# Mutations in a minibinder against elongation factor 1-beta

Target, elongation factor 1-beta from the TACK group: MSKVAVLLRVLPDDAETKPEELYKKIAAALPEKYQVAQYQAEPIAFGLEALRMVILMPEETEGGTEELETIIQSVQGVSQVDVLNVTRFSG

Starting minibinder, 88 residues: SNYVSKKQANLIISIILYNAIYFSQVNPDKSMEIFYLLIELQGASRSERLSIVEKIIDLMYEILKEATDEEIKEIIKDVIRRVEEIIN

Co-folded model of the target and the binder:
Amino acid sequence: MSKVAVLLRVLPDDAETKPEELYKKIAAALPEKYQVAQYQAEPIAFGLEALRMVILMPEETEGGTEELETIIQSVQGVSQVDVLNVTRFSG
Amino acid sequence: SNYVSKKQANLIISIILYNAIYFSQVNPDKSMEIFYLLIELQGASRSERLSIVEKIIDLMYEILKEATDEEIKEIIKDVIRRVEEIIN
């Protein structure tokens, strides 16, 4: 199996939005080729948490992570999307 | 076995990544630790792989102990069994 794991940090636009809520909205918006492998709350500042996610996508995805970033950025409640790491796993 | 081959490592990585969401539902912090170990495993030399896989297995057992949902427990047990079969 050839998959690319994309590690993302997603900032909410409202400090009271919990990472779990943001994750659910993002997961609902993703096409099937993008699988959420895991997620985690990341404390950034007092009272503010980001959503850290690992998303799996096919190795041969045209444009790399561009579509993924665009979709997540369009989700209501998302302020910012940062790609922290892209790792290709050979199968 | 004293060693984990590249092919075995790739198979282990595939099994765990496909099922990672179930581990994350039980303990997201430890699940993320496993993810970083999978990255390390892919880049590891032949002599390093077994040690990394053993660390991953230890974390999977820790997560299993925390699981309360029976369906998730069975999935985690199955993943552990499959990984252990590959290295034994």
């Amino acid at each position: 199996m050839s998959k690319v794991a994309v590690l993302l940090r997603v900032l909410p636009d409202d400090a009271e939005t919990k990472p779990e809520e943001l994750y659910k909205k993002i997961a609902a918006a993703l096409p099937e080729k993008y699988q959420v492998a895991q997620y985690q709350a990341e404390p950034i500042a007092f009272g503010l948490e980001a959503l850290r996610m690992v998303i799996l996508m096919p190795e041969e995805t045209e444009g790399g992570t561009e579509e993924l970033e665009t979709i997540i950025q369009s989700v209501q409640g998302v302020s910012q999307v940062d790609v922290l790491n892209v790792t290709r796993f050979s199968g | 076995s004293n060693y984990v081959s590249k092919k075995q490592a790739n198979l282990i990585i595939s099994i765990i990544l496909y099922n990672a969401i179930y581990f994350s539902q039980v303990n997201p912090d430890k699940s993320m630790e496993i993810f970083y170990l999978l990255i390390e495993l892919q880049g590891a030399s032949r002599s390093e792989r077994l040690s990394i896989v053993e660390k991953i297995i230890d974390l999977m057992y820790e997560i299993l102990k925390e699981a309360t949902d029976e369906e998730i427990k069975e999935i985690i047990k199955d993943v552990i069994r499959r990984v252990e079969e590959i290295i034994n």

The site lay mainly on the target's strands and terminal loop. Binder helices 1 and 2 placed I13, L17 and F35 on a nonpolar patch formed by target A5, V54, L56 and F89. Binder A20, I21, S24, D29 and S31 met the target strand running from A37 to Q40, and binder Q42 reached target R88 to S90.

All structures and changes in binding described here were predicted, not measured. Each trial mutated the working design, meaning the best binder so far, and was compared with it.

## Trial 1

Due to the mutation of L to D at position 38, the predicted interaction was undermined. Both residues only grazed target F89 from helix 2, but binder F35 lost its packing on F89, as did binder P28 on target Q40. A carboxylate may have been unwelcome beside the nonpolar patch.

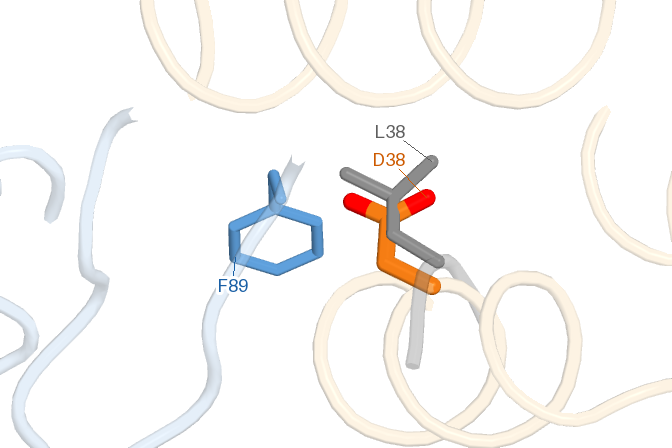
L to D at position 38 near target F89, with the old side chain gray, the new one orange and target residues blue. These views use one predicted model apiece and draw its polar contacts as dashes; some don't hold up in repeat predictions, and the text doesn't count them.

## Trial 2

Computed binding after the mutation of E to K at position 48 was essentially unchanged. Neither residue, on helix 3, held a lasting contact with the target, which probably explains why reversing the charge mattered little. The mutation was not kept.

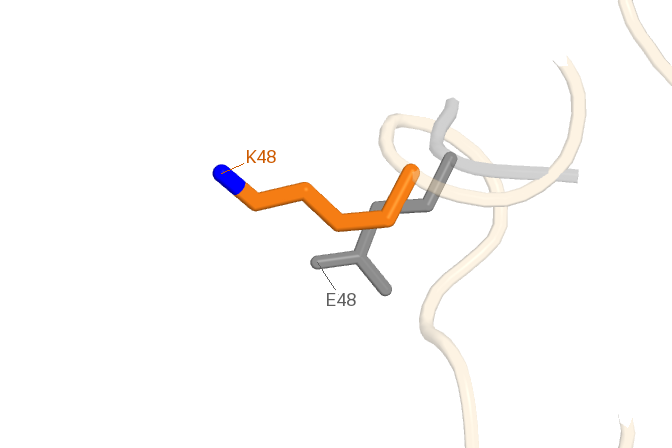
E to K at position 48, with no target residue close enough to draw.

## Trial 3

Predicted affinity after the mutation of Y to D at position 18 stood above that of the working design. On helix 1, the tyrosine had only brushed target Q35. The aspartate formed a salt bridge with target K3 and a backbone hydrogen bond to Q35, while binder I21 gained packing on target V36. The smaller residue may have let the helix seat better, and D18 was carried forward.

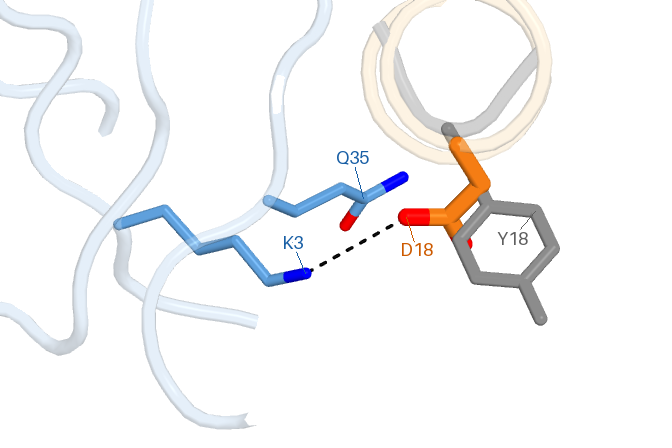
Y to D at position 18, with target K3 and Q35.

## Trial 4

The binder was changed from I to A at position 72, with no net effect on modelled binding. This helix 4 position had no persistent target contact before or after, so trimming it removed nothing from the interface. I72 was retained.

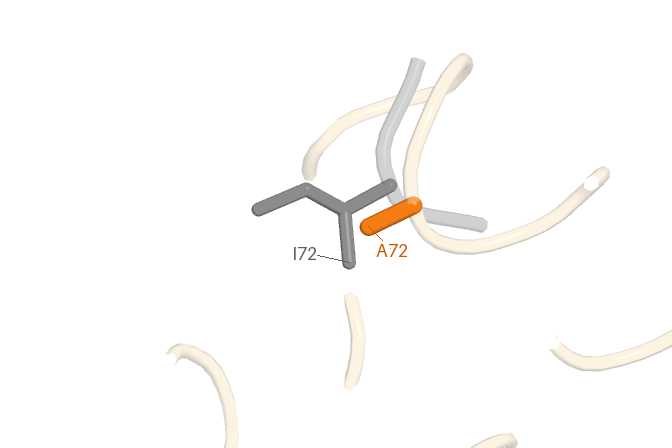
I to A at position 72, with no target residue within drawing range.

## Trial 5

The variant with S to N at position 24 appeared, in the prediction, to bind more strongly than the working design. Both residues lay against target Q38 from helix 1 and hydrogen-bonded to the backbone of target Y39, and binder M32 lost its contact with target R52. An amide offers more reach than a hydroxyl, but these contacts did not explain the gain. N24 was adopted.

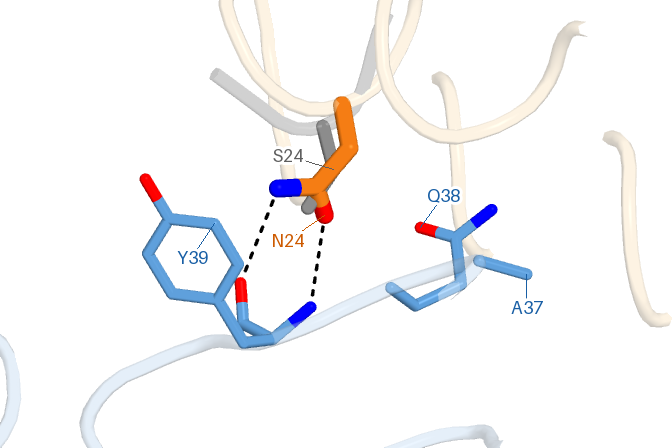
S to N at position 24, with target A37, Q38 and Y39.

## Trial 6

Owing to A to T at position 20 and Q to I at position 42, the computed interaction was severely undermined. On helix 1, T20 traded packing on target A37 for a hydrogen bond to its backbone. On helix 2, I42 still touched target F89, but its hydrocarbon side chain could not replace the glutamine's bonds to the backbone of target R88 and S90. Binder I21 and I39 also lost packing. Either mutation could have been responsible, and both were dropped.

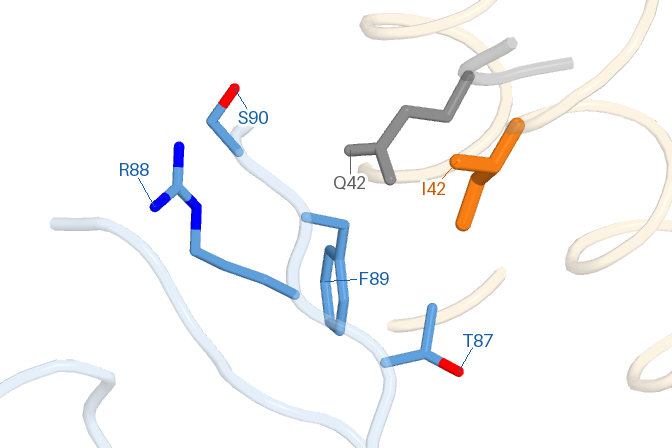
Q to I at position 42, with target T87 through S90.

## Trial 7

Predicted binding after Q to D at position 42 and G to N at position 43 was improved. Binder D42 stayed against target F89 and gave up the bond to target R88, but now bonded to both the backbone and side chain of target S90. Binder K6 also gained a bond to S90, whereas N43 made no steady contact. A carboxylate suits such backbone and hydroxyl donors, although neither mutation was tested alone. Both were carried forward.

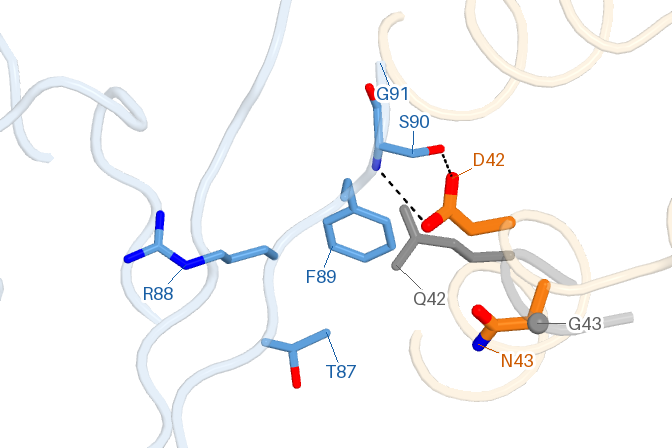
Q to D at position 42 and G to N at position 43, with target T87 through G91.

## Trial 8

Modelled affinity after D to E at position 18 and I to V at position 21 stood far below that of the working design. Binder E18 kept the charge but lost target K3 and Q35. Binder V21 kept the backbone bond with target A37 but no longer packed against target V36 and Y39. Side-chain length plausibly mattered at one or both positions, and the pair was discarded.

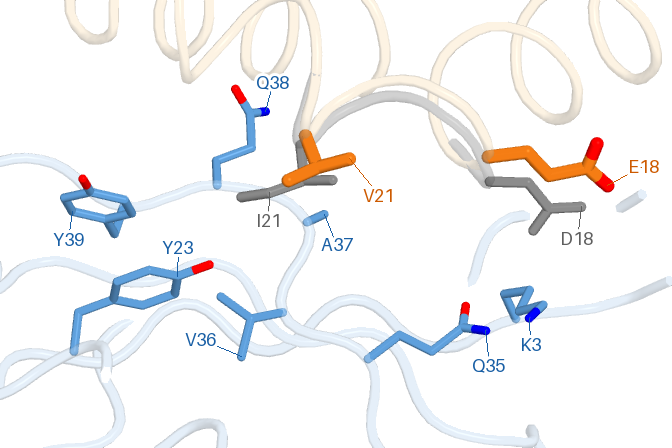
D to E at position 18 and I to V at position 21, with target K3, Y23 and Q35 through Y39.

## Trial 9

The binder was changed back from N to S at position 24, and predicted binding was impaired. By this stage, N24 also hydrogen-bonded to target Q38 and rested against target Y39. Serine lost those contacts while keeping the others, suggesting that the longer amide engaged this strand more fully. N24 stayed.

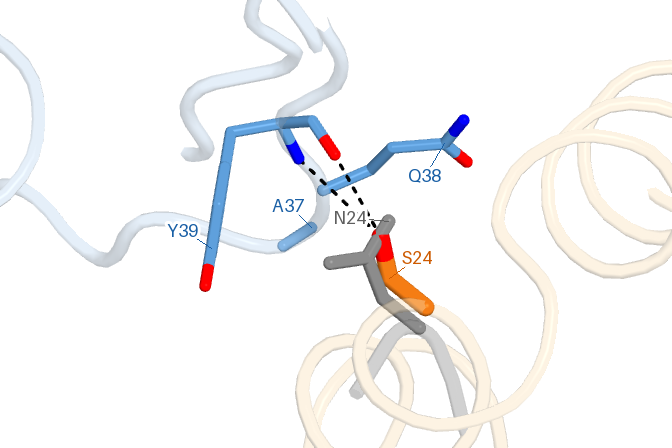
N to S at position 24, with target A37, Q38 and Y39.

## Trial 10

The variant with N to S at position 10 was predicted to bind about as strongly as the working design. On helix 1, asparagine had packed against target G91, which serine scarcely reached. That contact with the chain's end seemed to contribute little, and N10 was left in place.

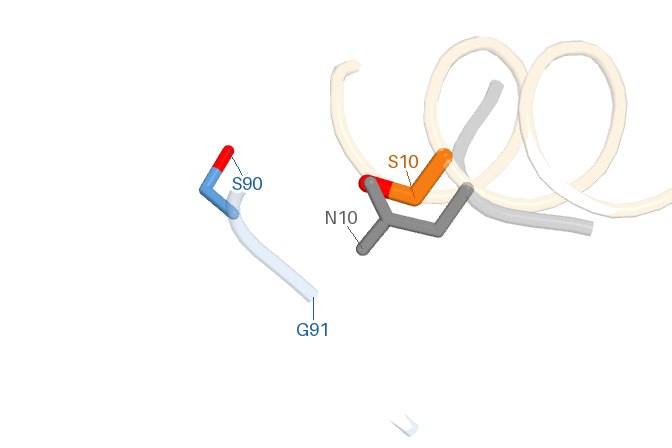
N to S at position 10, with target S90 and G91.

## Trial 11

With D to H at position 18, the modelled interaction was undisturbed. Histidine gave up the salt bridge to target K3 but kept the backbone bond to target Q35 and packed against target S2 and L56. New packing may have offset the lost charge pair, which was evidently dispensable. The working design kept D18.

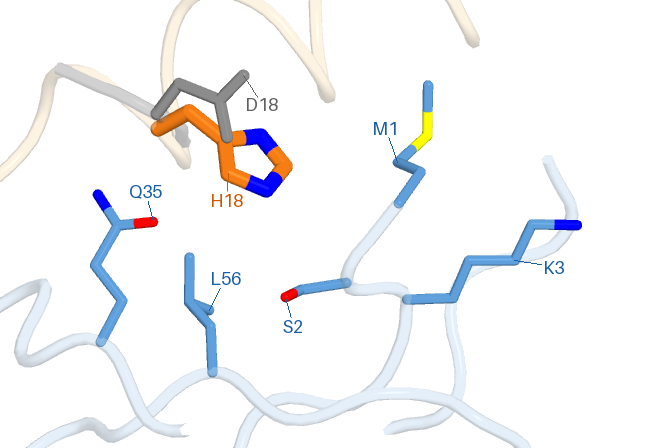
D to H at position 18, with target S2, K3, Q35 and L56.

## Trial 12

Expected binding after M to F at position 32 was about the same. The methionine on helix 2 had touched target Q38 and V54, and the ring additionally reached target Y39, Q40 and R52. However, binder D18, I21 and N24 lost contacts with target Q35, V36 and Q38, respectively. Gains on one helix perhaps cancelled losses on the other, and M32 was retained.

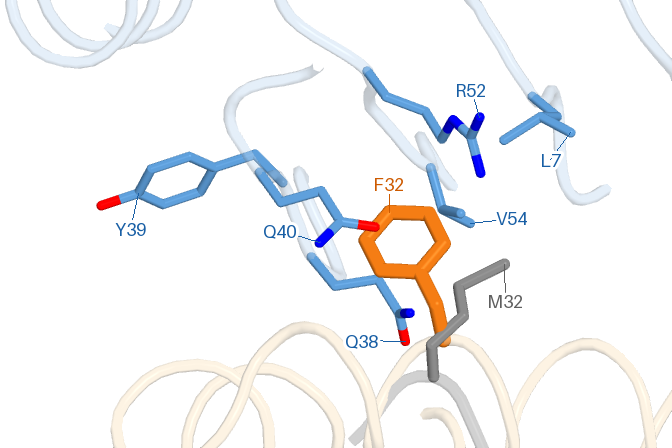
M to F at position 32, with target Q38, Y39, Q40, R52 and V54.

## Trial 13

Computed affinity after L to I at position 17 and D to Y at position 29 fell far below that of the working design. On helix 1, I17 still met target L56 and F89, while on helix 2, Y29 replaced a hydrogen bond to target Q40 with packing. Binder K6, D18 and I21 all lost contacts. Branching near the backbone at 17 or the lost bond at 29 could have contributed, and neither mutation was kept.

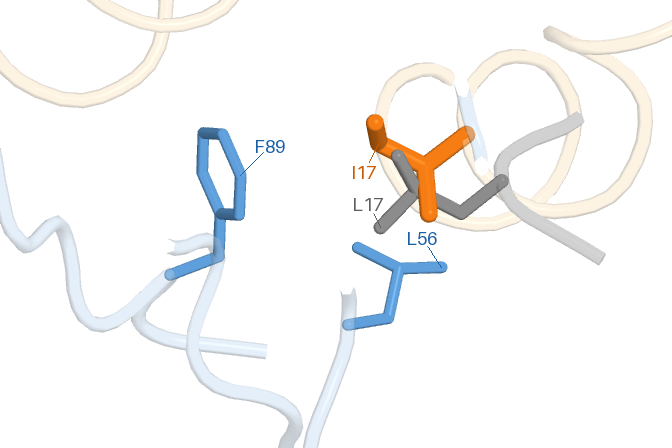
L to I at position 17, with target L56 and F89.

## Trial 14

The binder was changed from I to W at both positions 21 and 39, and a large impairment of predicted binding followed. W21 kept its backbone bond with target A37 but lost target V36 and Y39. On helix 2, W39 met target N85 in place of T87 and F89. One or both indoles were probably too bulky, and the isoleucines stayed.

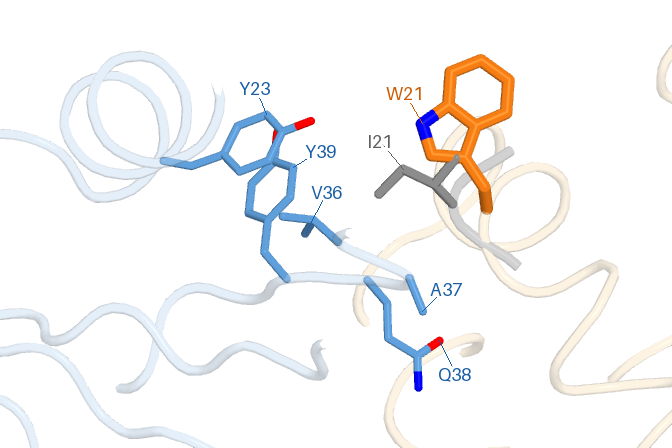
I to W at position 21, with target Y23 and V36 through Y39.

## Trial 15

The variant with L to E at position 17 appeared, by computation, to bind far less strongly than the working design. Leucine had sat against target L56 and F89, where burying a charge would likely be costly. The variant could not be placed reliably on the target, so its contacts were unknown. It was discarded.

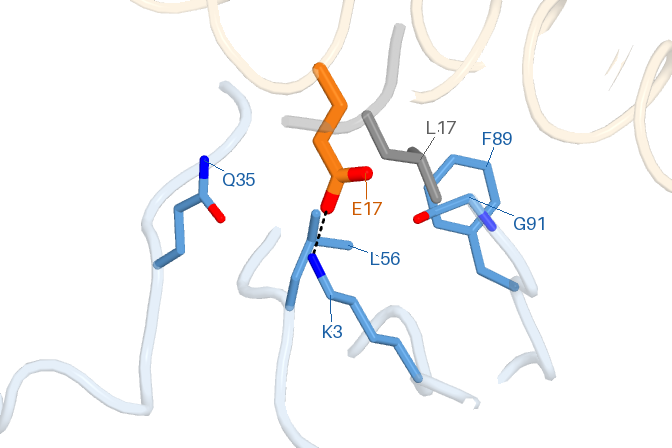
L to E at position 17, with target K3, Q35, L56, F89 and G91.

## Trial 16

Due to A to Y at position 20, the predicted interaction was greatly weakened. The alanine's methyl group had rested on target A37, probably leaving no room for a ring. No dependable arrangement of the complex emerged to confirm this, and A20 remained.

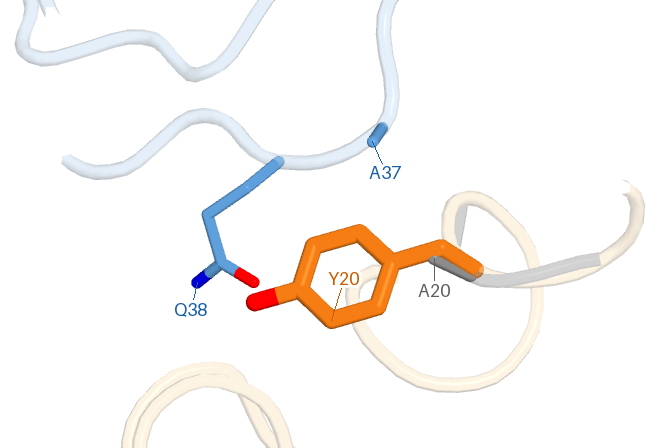
A to Y at position 20, overlaid on the earlier design's pose, with target A37 and Q38.

## Trial 17

Modelled binding after L to F at position 17 was sharply reduced. Phenylalanine preserved contact with target L56 and F89 and added a backbone bond to target Q35, yet binder D18, I21 and N24 lost contacts along that strand. The ring may have displaced helix 1, implying that shape mattered as well as hydrophobicity. L17 was retained.

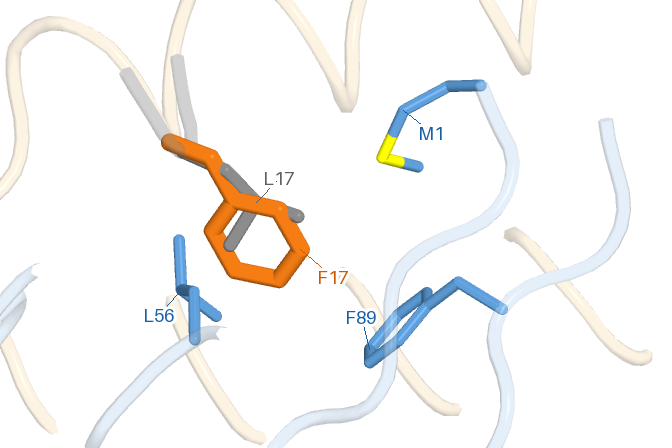
L to F at position 17, with target M1, L56 and F89.

## Trial 18

Predicted affinity after N to S at position 24 and S to G at position 31 stood far below that of the working design. Binder S24 still bonded to target Q38 but no longer packed against target Y39. On helix 2, G31 bonded to Q38 through its backbone, having no hydroxyl, and binder P28 lost its bond there. Since the mutation at 24 alone had cost less, glycine probably added to the damage, perhaps by loosening the helix. Both were rejected.

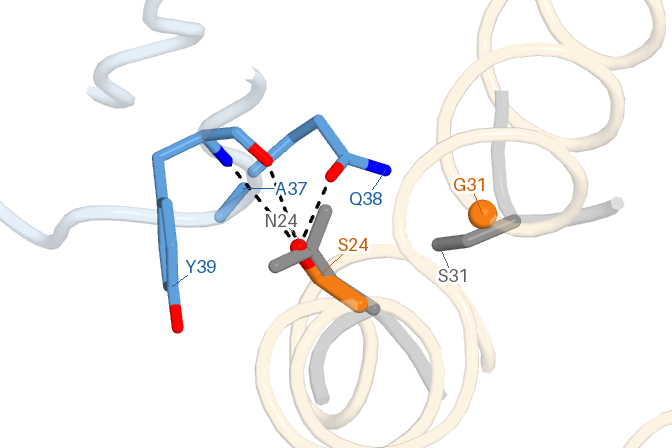
N to S at position 24 and S to G at position 31, with target A37, Q38 and Y39.

## Trial 19

The binder was changed from Q to D at position 25 and from I to L at position 39, with no net effect on computed binding. Position 25, on helix 1, only skimmed target Y39 either way, and the similarly sized leucine preserved packing on target T87 and F89. Binder N24 and P28 lost bonds to target Q38 without evident cost. Neither mutation was adopted.

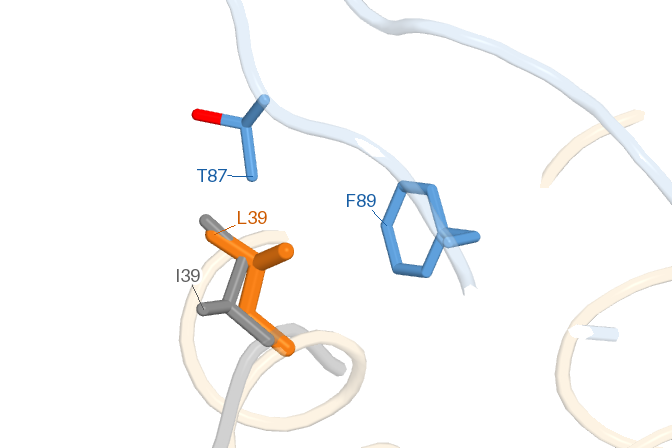
I to L at position 39, with target T87 and F89.

## The final design and what the target wanted

Best design overall: SNYVSKKQANLIISIILDNAIYFNQVNPDKSMEIFYLLIELDNASRSERLSIVEKIIDLMYEILKEATDEEIKEIIKDVIRRVEEIIN

It carried Y to D at position 18, S to N at position 24, Q to D at position 42 and G to N at position 43. Its interface was modelled with confidence, and its predicted binding was far better than that of the starting design.

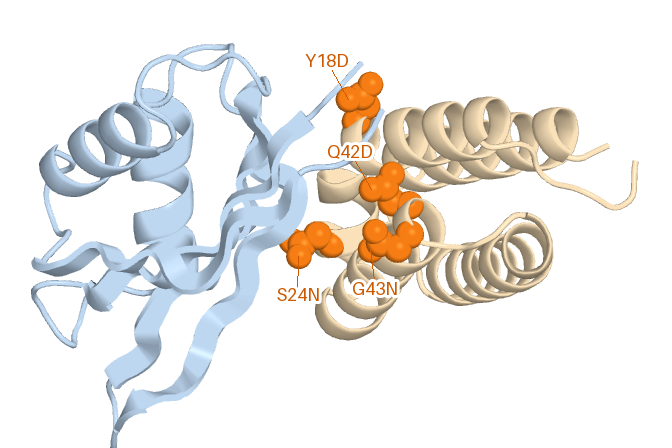
The final complex, with the target pale blue, the binder pale orange and side chains that differ from the start as orange spheres.

The predictions favored a closely fitted nonpolar core, with binder I13, L17, F35, L38 and I39 around target F89, and binder A20 and I21 against the target strand bearing A37. Leucine was preferred at 17 and a small side chain at 20, while leucine appeared acceptable at 39.

Around that core, they favored polar side chains of suitable reach: aspartate or histidine at 18 near target Q35, asparagine at 24 and serine at 31 for target Q38, and aspartate at 42, introduced with N43, for target S90. They argued against acidic residues at 17 or 38 and aromatic rings at 17 or 20. Paired mutations, whose effects were harder to assign, also counselled against resizing I21, placing tryptophan at 39, or giving up the hydrogen-bonding contacts of the side chains at 29, 31 and 42.